The binder covered a patch of glucosamine 6-phosphate N-acetyltransferase from Rhodymeniophycidae where helices and loops bring nonpolar side chains together with exposed backbone and several charged residues, most of them basic.

Target sequence: MAEIRIRAVEAEDGDNGFFKILSQLTHAPVVPRAKFAELVRKERADGSRTTIVAVTAEGSVVATGAVMMEHKYIRGGGICGHIEDIVVDSEFRKAQLGKKIISKLVEISREKGCYKVILDCAEDNAPFYEKCGFEKKECQMALYF

Starting design, a 71-residue minibinder: GSRSEEEVAEAIERAARNYRTNLQFLEMNFELDLDDAGDDPGEAEEAREEFAERVRNAFESFVESLEEALQ

Modelled complex:
Amino acid sequence: MAEIRIRAVEAEDGDNGFFKILSQLTHAPVVPRAKFAELVRKERADGSRTTIVAVTAEGSVVATGAVMMEHKYIRGGGICGHIEDIVVDSEFRKAQLGKKIISKLVEISREKGCYKVILDCAEDNAPFYEKCGFEKKECQMALYF
Amino acid sequence: GSRSEEEVAEAIERAARNYRTNLQFLEMNFELDLDDAGDDPGEAEEAREEFAERVRNAFESFVESLEEALQ
């Protein structure tokens, strides 16, 4: 698709469909522009999370994803990227856009010096991520309060 | 331990979110499998059968999560 651009999230994206596509998977009410701008600014200043969007030429958000930086003491202070929150608008060609978002997050992780990038997914989603170059490794364990 | 009504509601919402998320990726993988199959009707049928099986697995996992939340 010509003219889809992938870039870091910006405050105006909250008015151009960012929360609409998130709401396709979970409860995601629109955050007011001033509050969203503050959240975006904090994300950039913190550096521990990078959220990206895919936008049309008209400025509409049609996909998003994020990667978090896990700073460790092993490997001499190594960094592990952890991909989260991948959503592709149901009205767009999903698979190619989904792969592009993931590829960009992998690229960002490399640029930040990560020695690996991981994610958690349901067993049945593994084939999609394998097509993106990931391998199955371990199980997620969770304890809920 | 026992769960409050609020904890149960949160577990149910989490289960639903996980199911919707899983379906998104199952649909994307199915699209890629159909693209790979091209005009081969045997490969396309295998892709459909695989998709149906994985959707069933995702739904079963969702039901199991609901049952656990209601205990």
């Amino acid at each position: 698709m010509a003219e889809i651009r992938i870039r870091a999230v910006e405050a105006e994206d909250g008015d151009n469909g960012f929360f609409k596509i998130l709401s396709q998977l979970t409860h995601a009410p629109v955050v007011p522009r001033a509050k969203f701008a503050e959240l975006v600014r904090k994300e950039r200043a913190d550096g521990s999370r990078t959220t990206i969007v895919a936008v049309t030429a008209e400025g509409s958000v049609v996909a998003t994803g994020a990667v978090m930086m896990e700073h460790k003491y092993i490997r001499g202070g190594g960094i592990c990227g952890h991909i989260e929150d991948i959503v592709v608008d149901s009205e767009f060609r999903k698979a190619q856009l989904g792969k592009k978002i993931i590829s960009k997050l992998v690229e960002i992780s490399r640029e930040k010096g990560c020695y690996k990038v991981i994610l958690d997914c349901a067993e049945d989603n593994a084939p999609f991520y394998e097509k993106c170059g990931f391998e199955k490794k371990e199980c997620q364990m969770a304890l809920y309060f | 331990g026992s769960r409050s009504e609020e904890e149960v509601a949160e577990a149910i919402e989490r289960a639903a979110r996980n199911y919707r998320t899983n379906l998104q990726f199952l649909e994307m993988n199915f699209e890629l499998d159909l693209d790979d199959a091209g005009d081969d009707p045997g490969e396309a049928e295998e892709a459909r059968e695989e998709f149906a099986e994985r959707v069933r697995n995702a739904f079963e996992s969702f039901v199991e999560s609901l049952e656990e939340a209601l205990q």

The binder's first helix lay across target Ile86, Phe128 and Tyr129, reaching Lys94, Lys99 and Lys131 beside them, while its second helix met target Asp124 and Pro127. All structures and binding effects described here were predicted by a model, and none was measured.

The first mutant carried leucine in place of Met28 and aspartate in place of Glu31. The methionine had rested against target Lys94, Ala95 and Phe128, and the glutamate had hydrogen-bonded to the Ala95 backbone. Predicted affinity rose, and both swaps were kept. Leu28 sat among target Val88, Arg93, Gly98 and Phe128, while Asp31 bonded to the backbone of both Ala95 and Gln96. The shorter acid may have fitted that loop better, and the branched leucine its nonpolar surroundings, but neither was tested alone.

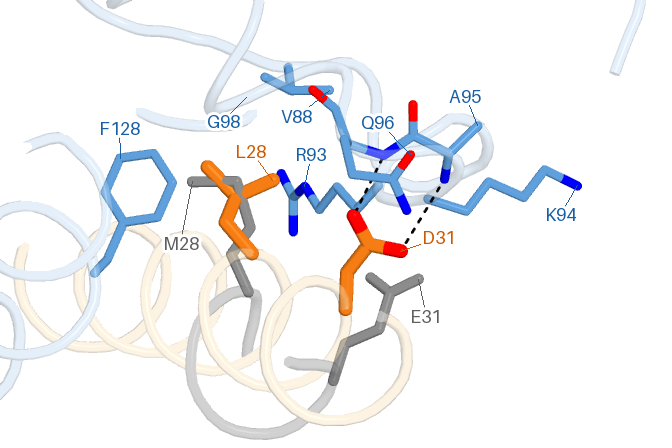
Leucine in place of Met28 and aspartate in place of Glu31 near target Val88, Ala95, Gln96 and Phe128, with old side chains gray, new ones orange and target residues blue. These views use one predicted model apiece and draw its polar contacts as dashes; the description keeps to bonds found in a majority of the models.

Next came tyrosine in place of Phe25, methionine in place of Leu28 and lysine in place of Arg54. Phe25 had nestled against target Ile86, Asn125, Phe128 and Tyr129, Leu28 had occupied the site just described, and Arg54 had grazed Asp124 and Pro127. The set was predicted to be neutral and was not kept. Tyr25 hydrogen-bonded to target Tyr129 but left Ile86, Met28 lost Gly98, and Lys54 only brushed Pro127. The new bond may have offset the lost packing.

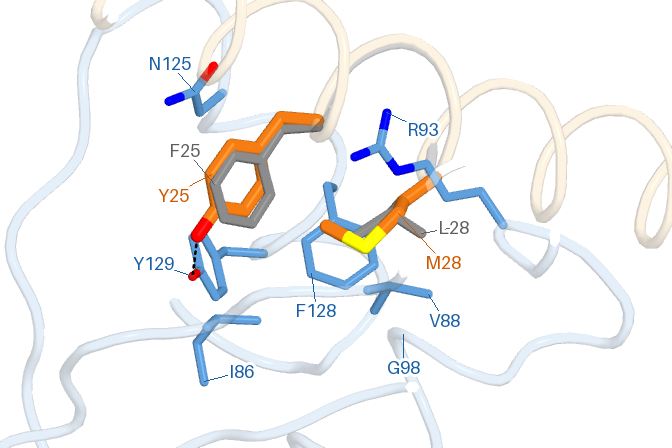
Tyrosine in place of Phe25 and methionine in place of Leu28, with target Ile86, Gly98, Phe128 and Tyr129.

Histidine in place of Asn22 changed a residue in faint contact with target Asp124 and Asn125. Predicted affinity held level, leaving the best design so far unchanged. The histidine hydrogen-bonded to target Asp124, and binder Arg54 formed a salt bridge there. Such polar contacts may only have repaid the cost of displacing water.

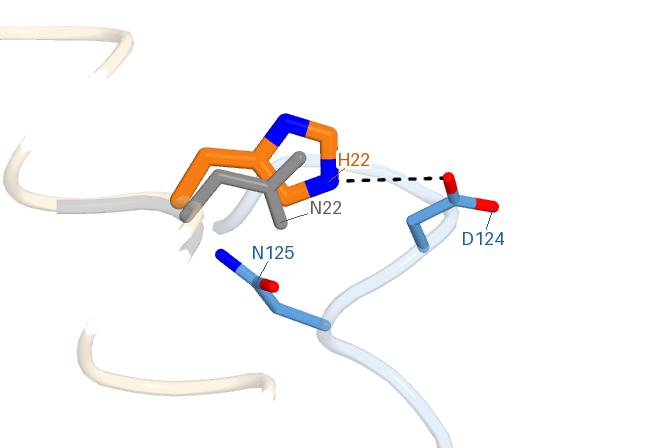
Histidine in place of Asn22, beside target Asp124 and Asn125.

With phenylalanine in place of Leu26, which had scarcely reached target Asp124, the result was a predicted gain, and the swap was carried forward. The ring lay against Asp124, and binder Asn22 regained a starting hydrogen bond to target Asn125, although binder Arg20 lost one to the backbone of target Gln24. The larger side chain probably covered surface that leucine could not.

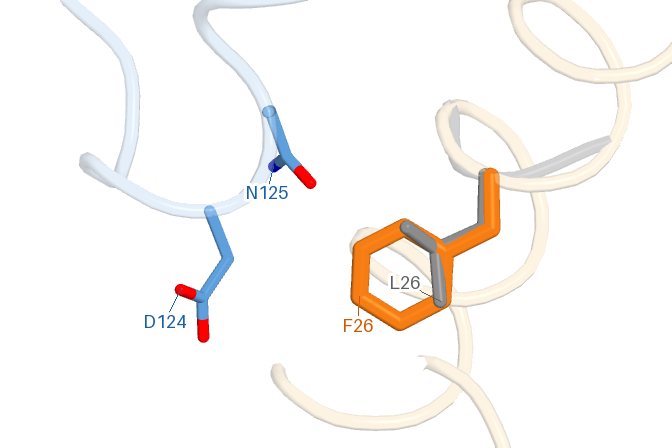
Phenylalanine in place of Leu26, beside target Asp124 and Asn125.

Isoleucine was then tried in place of Leu32, a neighbor of target Gln96, Lys99, Phe128 and Lys131. It was predicted to be tolerated but was not adopted. Ile32 kept all those partners except Gln96, which lost its hydrogen bond to binder Asp35 and bonded further with Asp31. Either aliphatic shape seemed able to cover Phe128 and the lysine stems.

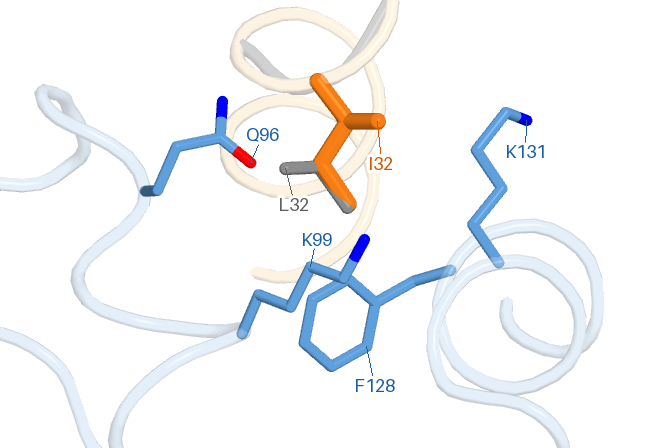
Isoleucine in place of Leu32, among target Gln96, Lys99, Phe128 and Lys131.

Another mutant combined glutamate in place of Asp31 with histidine in place of Leu32. The aspartate had held the backbone of target Ala95 and Gln96, and the leucine had lain against Phe128 and the nearby lysines. The pair was computed to be strongly unfavorable and was dropped. Glu31 still touched target Lys94 but made neither backbone bond, whereas His32 kept leucine's neighbors. The lost bonds and a more polar group against Phe128 could both have contributed.

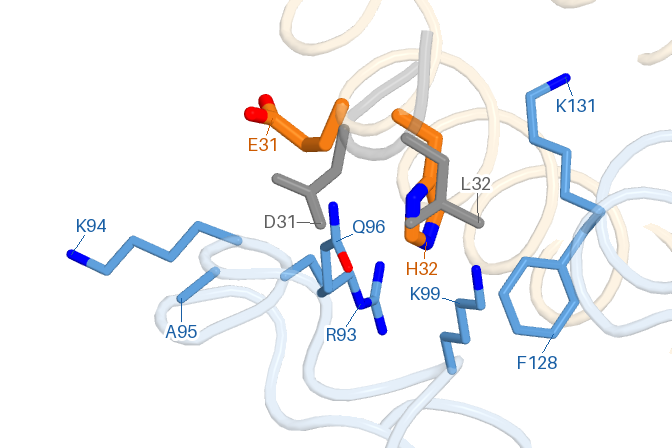
Glutamate in place of Asp31 and histidine in place of Leu32, with target Lys94, Ala95, Gln96 and Phe128.

Aspartate in place of Arg17, histidine in place of Asn22 and leucine in place of Asn29 arrived together. Arg17 had leaned on target Thr26, Asn22 had bonded to Asn125, and Asn29 had touched Pro127 and Phe128 while bonding to Lys131. The combination was predicted to be advantageous and became the best design so far. Asp17 contacted target Leu25 and hydrogen-bonded to Thr26, His22 met Ala122, and Leu29 retained asparagine's neighbors. Target Lys131 gained a salt bridge with binder Asp36. Leucine plausibly suited the proline and phenyl rings better than an amide did. Histidine alone had made little difference earlier, which hints at the other swaps without isolating either.

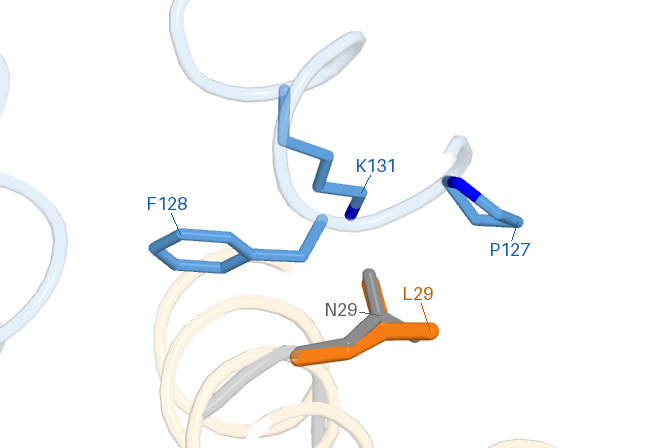
Leucine in place of Asn29, against target Pro127, Phe128 and Lys131.

Isoleucine in place of Val8 altered a position with no lasting hold on the target. Predicted affinity stayed about the same, and valine remained. Isoleucine found no partner either, which likely explains the result, although binder Asp35 recovered its hydrogen bond to target Gln96.

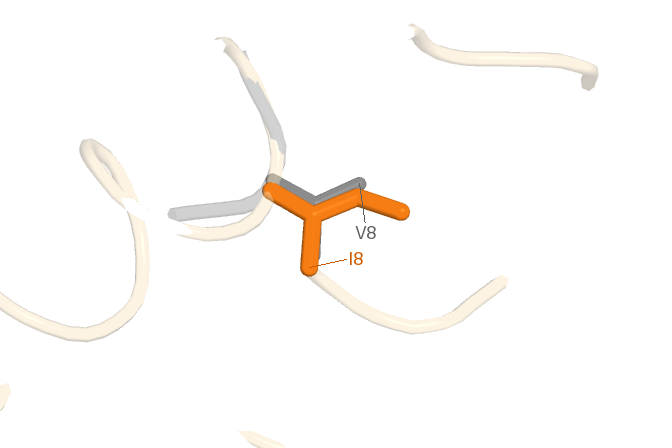
Isoleucine in place of Val8, with no target residue near enough to draw.

The following mutant had tryptophan in place of Asp31, glutamate in place of Leu32 and glutamine in place of Asp33. The old residues had, respectively, bonded to the target's Ala95 and Gln96 backbone, covered Phe128 and formed a salt bridge with Lys131. A predicted loss followed, and the swaps were discarded. Trp31 lay against target Arg93 and Lys94 without the backbone bonds, Glu32 withdrew from Phe128 and Lys131, and Gln33 hardly reached Lys131. Any of these changes might have hurt.

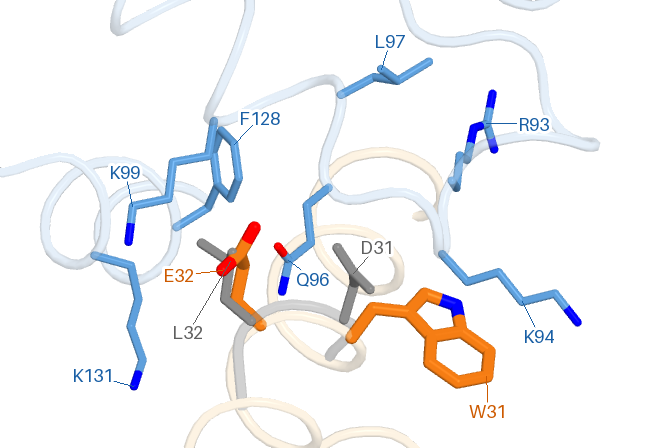
Tryptophan in place of Asp31 and glutamate in place of Leu32, with target Arg93, Lys94, Lys99 and Phe128.

Asparagine in place of Asp33, the salt-bridge partner of target Lys131, was paired with glutamate in place of Arg56, which had no regular target contact. This was predicted to be neutral and was set aside. Asn33 hydrogen-bonded to Lys131, Glu56 stayed unengaged, and binder His22 slipped off target Ala122. An uncharged partner apparently sufficed for the lysine, perhaps because binder Asp36 still supplied a charge.

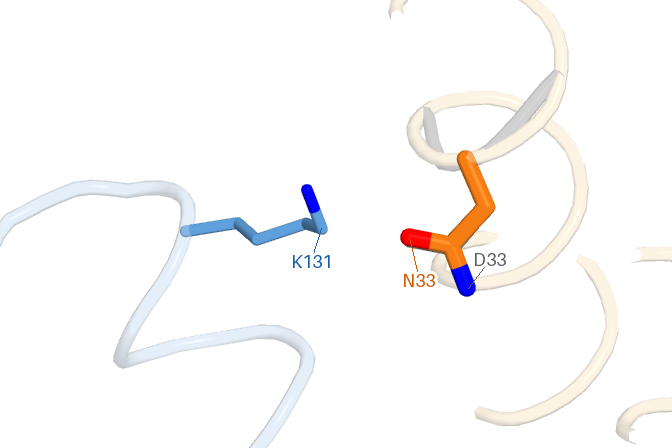
Asparagine in place of Asp33, beside target Lys131.

Glutamine in place of Leu23 came with phenylalanine in place of Leu28. Leu23 had only skimmed target Arg93, while Leu28 had fitted among Val88, Arg93, Gly98 and Phe128. Predicted affinity fell sharply, and the mutant was rejected. No reliable bound arrangement emerged, so its contacts could not be read. The rigid ring may have been too bulky for the site at Gly98, though an effect of Gln23 cannot be excluded.

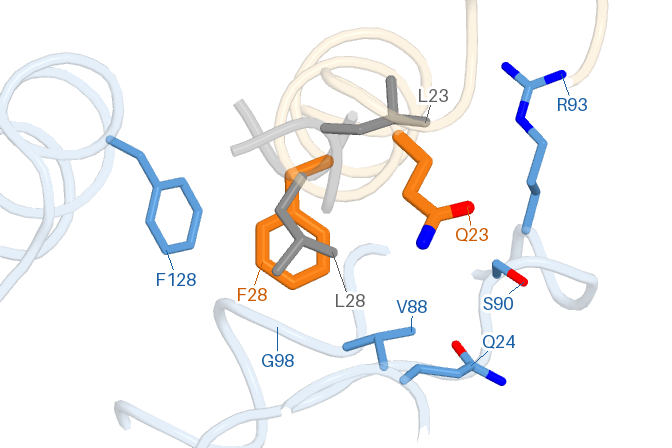
Glutamine in place of Leu23 and phenylalanine in place of Leu28, with target Val88, Arg93, Gly98 and Phe128.

Proline in place of Glu5, outside the interface, accompanied glutamate in place of Asp36, which had paired with target Lys131. The mutant was predicted to be tolerated, with no gain to carry forward. Glu36 preserved the salt bridge, and Pro5 made no steady contact. Proline probably did little harm because it sat near the start of the helix.

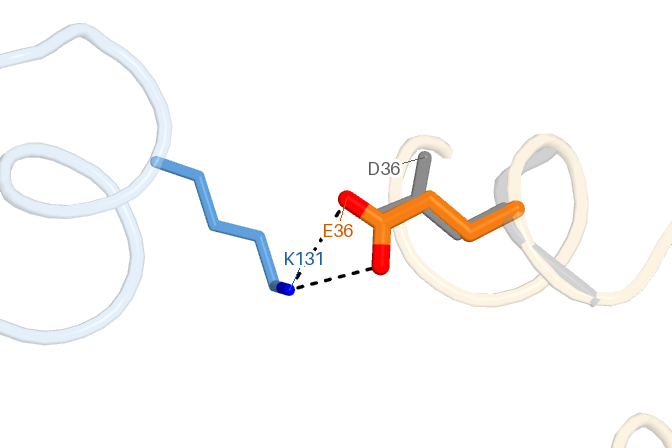
Glutamate in place of Asp36, beside target Lys131.

Asparagine in place of Asp33 was also tested alone, removing a charge that had faced target Lys131. Computed affinity was essentially unchanged, and aspartate stayed. The amide lay against the lysine and hydrogen-bonded to it, supporting the inference that this salt bridge was dispensable.

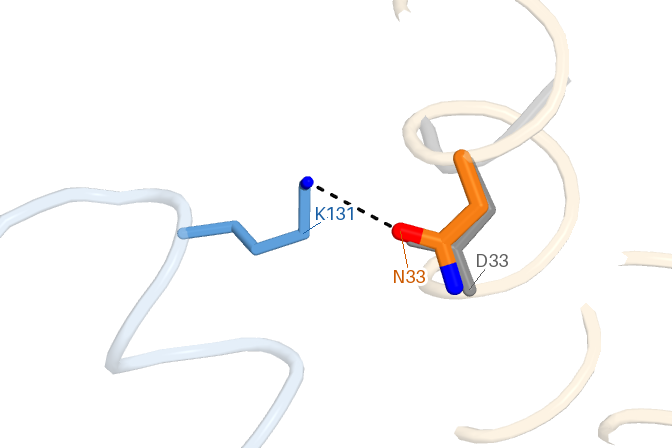
Asparagine in place of Asp33, with target Lys131.

A further mutant put valine in place of Leu29, tryptophan in place of Asp31 and histidine in place of Asp35. Leu29 had covered target Pro127, Phe128 and Lys131, Asp31 had bonded to the Ala95 and Gln96 backbone, and Asp35 had touched Gln96. The set was predicted to be deleterious and was not retained. Val29 and His35 kept the same neighbors, but Trp31 again lacked the backbone bonds, and binder Leu28 lost target Gly98, as it had in the earlier tryptophan mutant. That repetition casts suspicion on position 31, without proving it responsible.

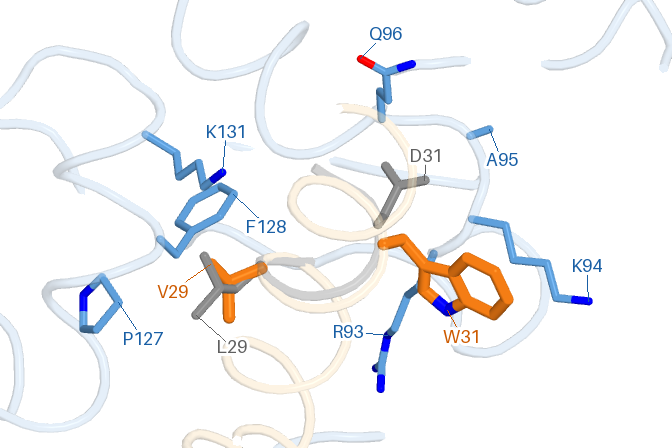
Valine in place of Leu29 and tryptophan in place of Asp31, with target Ala95, Gln96, Pro127 and Phe128.

Asparagine in place of His22, asparagine in place of Gln24 and histidine in place of Phe26 were tried as a group. His22 had touched target Ala122, binder Gln24 had bonded to the backbone of target Ile86 and Val88, and Phe26 had rested on Asp124. They were computed to be unfavorable and were left behind. The contacts did not readily explain why: Asn22 bonded to target Asn125, Asn24 kept the backbone bonds and added one to Arg93, and His26 still met Asp124.

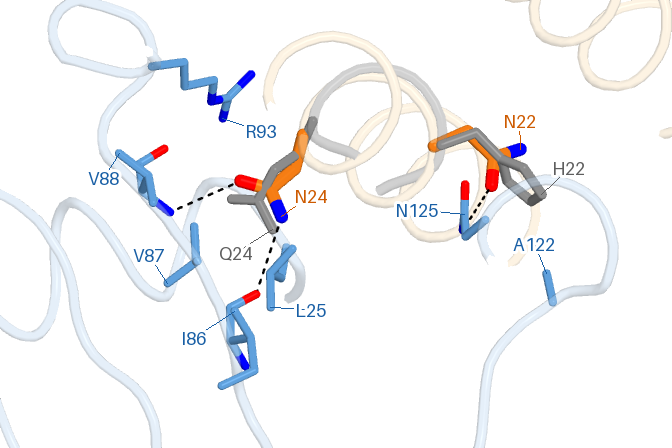
Asparagine in place of both His22 and Gln24, with target Ile86, Val88, Arg93, Ala122 and Asn125.

On its own, glutamate in place of Asp36 lengthened an acid paired with target Lys131. The swap was predicted to be neutral and was not taken up. The salt bridge persisted, presumably because the flexible lysine could accommodate either length.

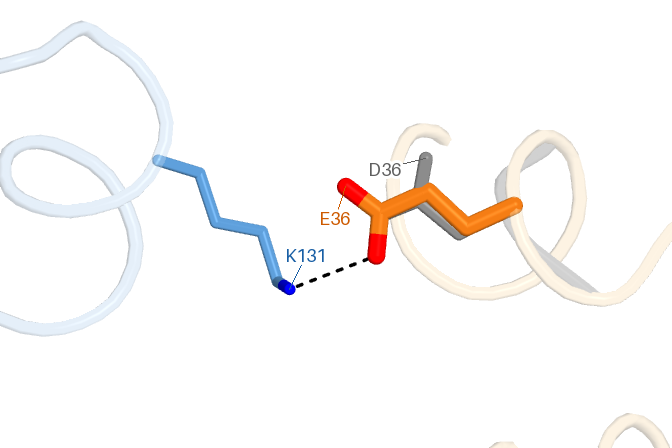
Glutamate in place of Asp36, with target Lys131.

Lysine in place of Glu43 reversed a charge on the second helix that had no consistent target partner. Predicted affinity barely moved, and the best design so far stood. The lysine was equally unengaged. Binder Asp35 bonded to target Gln96 and binder His22 left Ala122, but both contacts had come and gone in other neutral mutants and seemed to matter little.

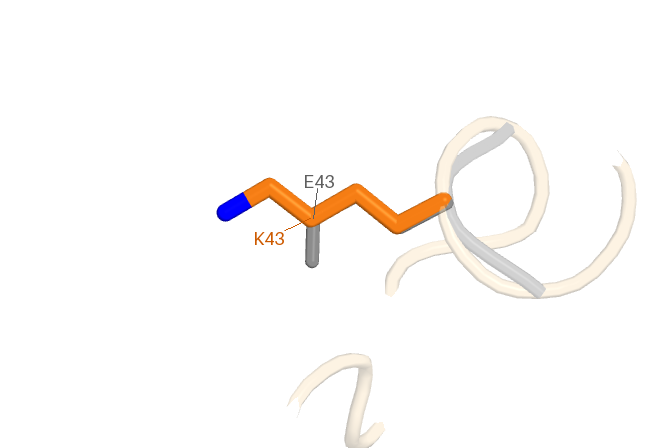
Lysine in place of Glu43, with no target residue close enough to show.

Arginine in place of Gln24, arginine in place of Leu28 and isoleucine in place of Arg54 made up another mutant. The glutamine had held the backbone of target Ile86 and Val88, the leucine had sat by Gly98 and Phe128, and Arg54 had brushed Pro127. This was predicted to be severely damaging and was abandoned. The complex could not be modelled with confidence. Long cations may have crowded these sites and been repelled by target Arg93.

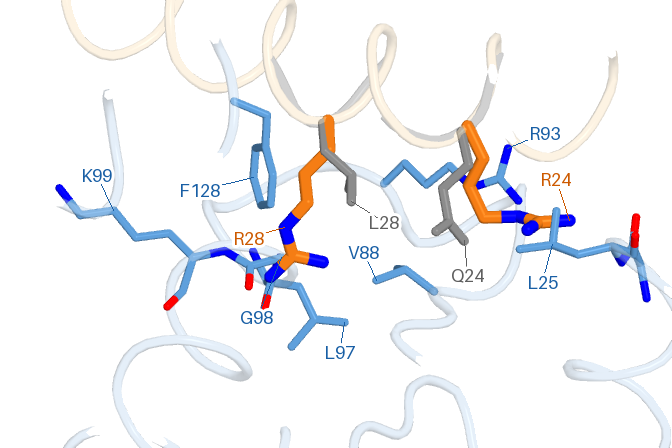
Arginine in place of both Gln24 and Leu28, laid onto the earlier design's pose, with target Val88, Arg93, Gly98 and Phe128.

The best design overall was the one formed in the seventh mutant: GSRSEEEVAEAIERAADNYRTHLQFFELLFDLDLDDAGDDPGEAEEAREEFAERVRNAFESFVESLEEALQ

It differed from the start by Asp17, His22, Phe26, Leu28, Leu29 and Asp31. Its predicted gain over the starting design was large, and its interface was modelled with confidence.

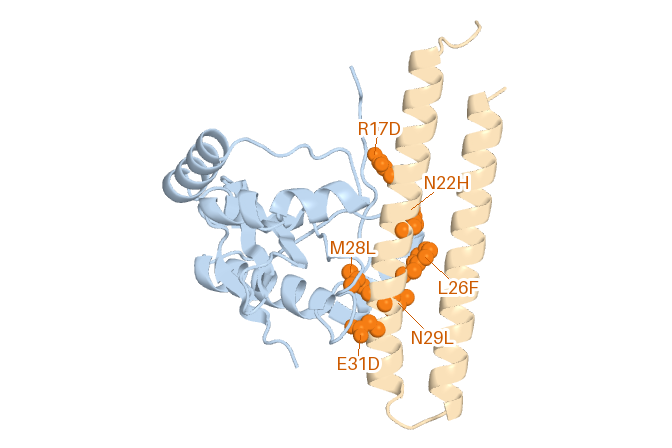
The whole final complex, with the target pale blue, the binder pale orange and side chains that differ from the start as orange spheres.

The predictions favored a binder helix with a nonpolar face, made of Phe25, Leu28, Leu29 and Leu32, gathered around target Phe128. They supported an aromatic ring at 25, leucine or methionine at 28, leucine at 29, and leucine or isoleucine at 32. Phenylalanine at 26, against target Asp124, was the only swap predicted to be beneficial by itself. Beside this face, the favored designs used polar side chains to hold target backbone, with binder Gln24 at Ile86 and Val88 and binder Asp31 at Ala95 and Gln96, while binder Asp17 bonded to target Thr26. Target Lys131 was less selective, accepting aspartate or asparagine at binder position 33 and either acid at 36.

The predictions disfavored mutants with phenylalanine or arginine at 28, glutamate or tryptophan at 31, histidine or glutamate at 32, or asparagine or arginine at 24. Each of those swaps came with others, so they are choices to avoid provisionally, with their individual costs unresolved.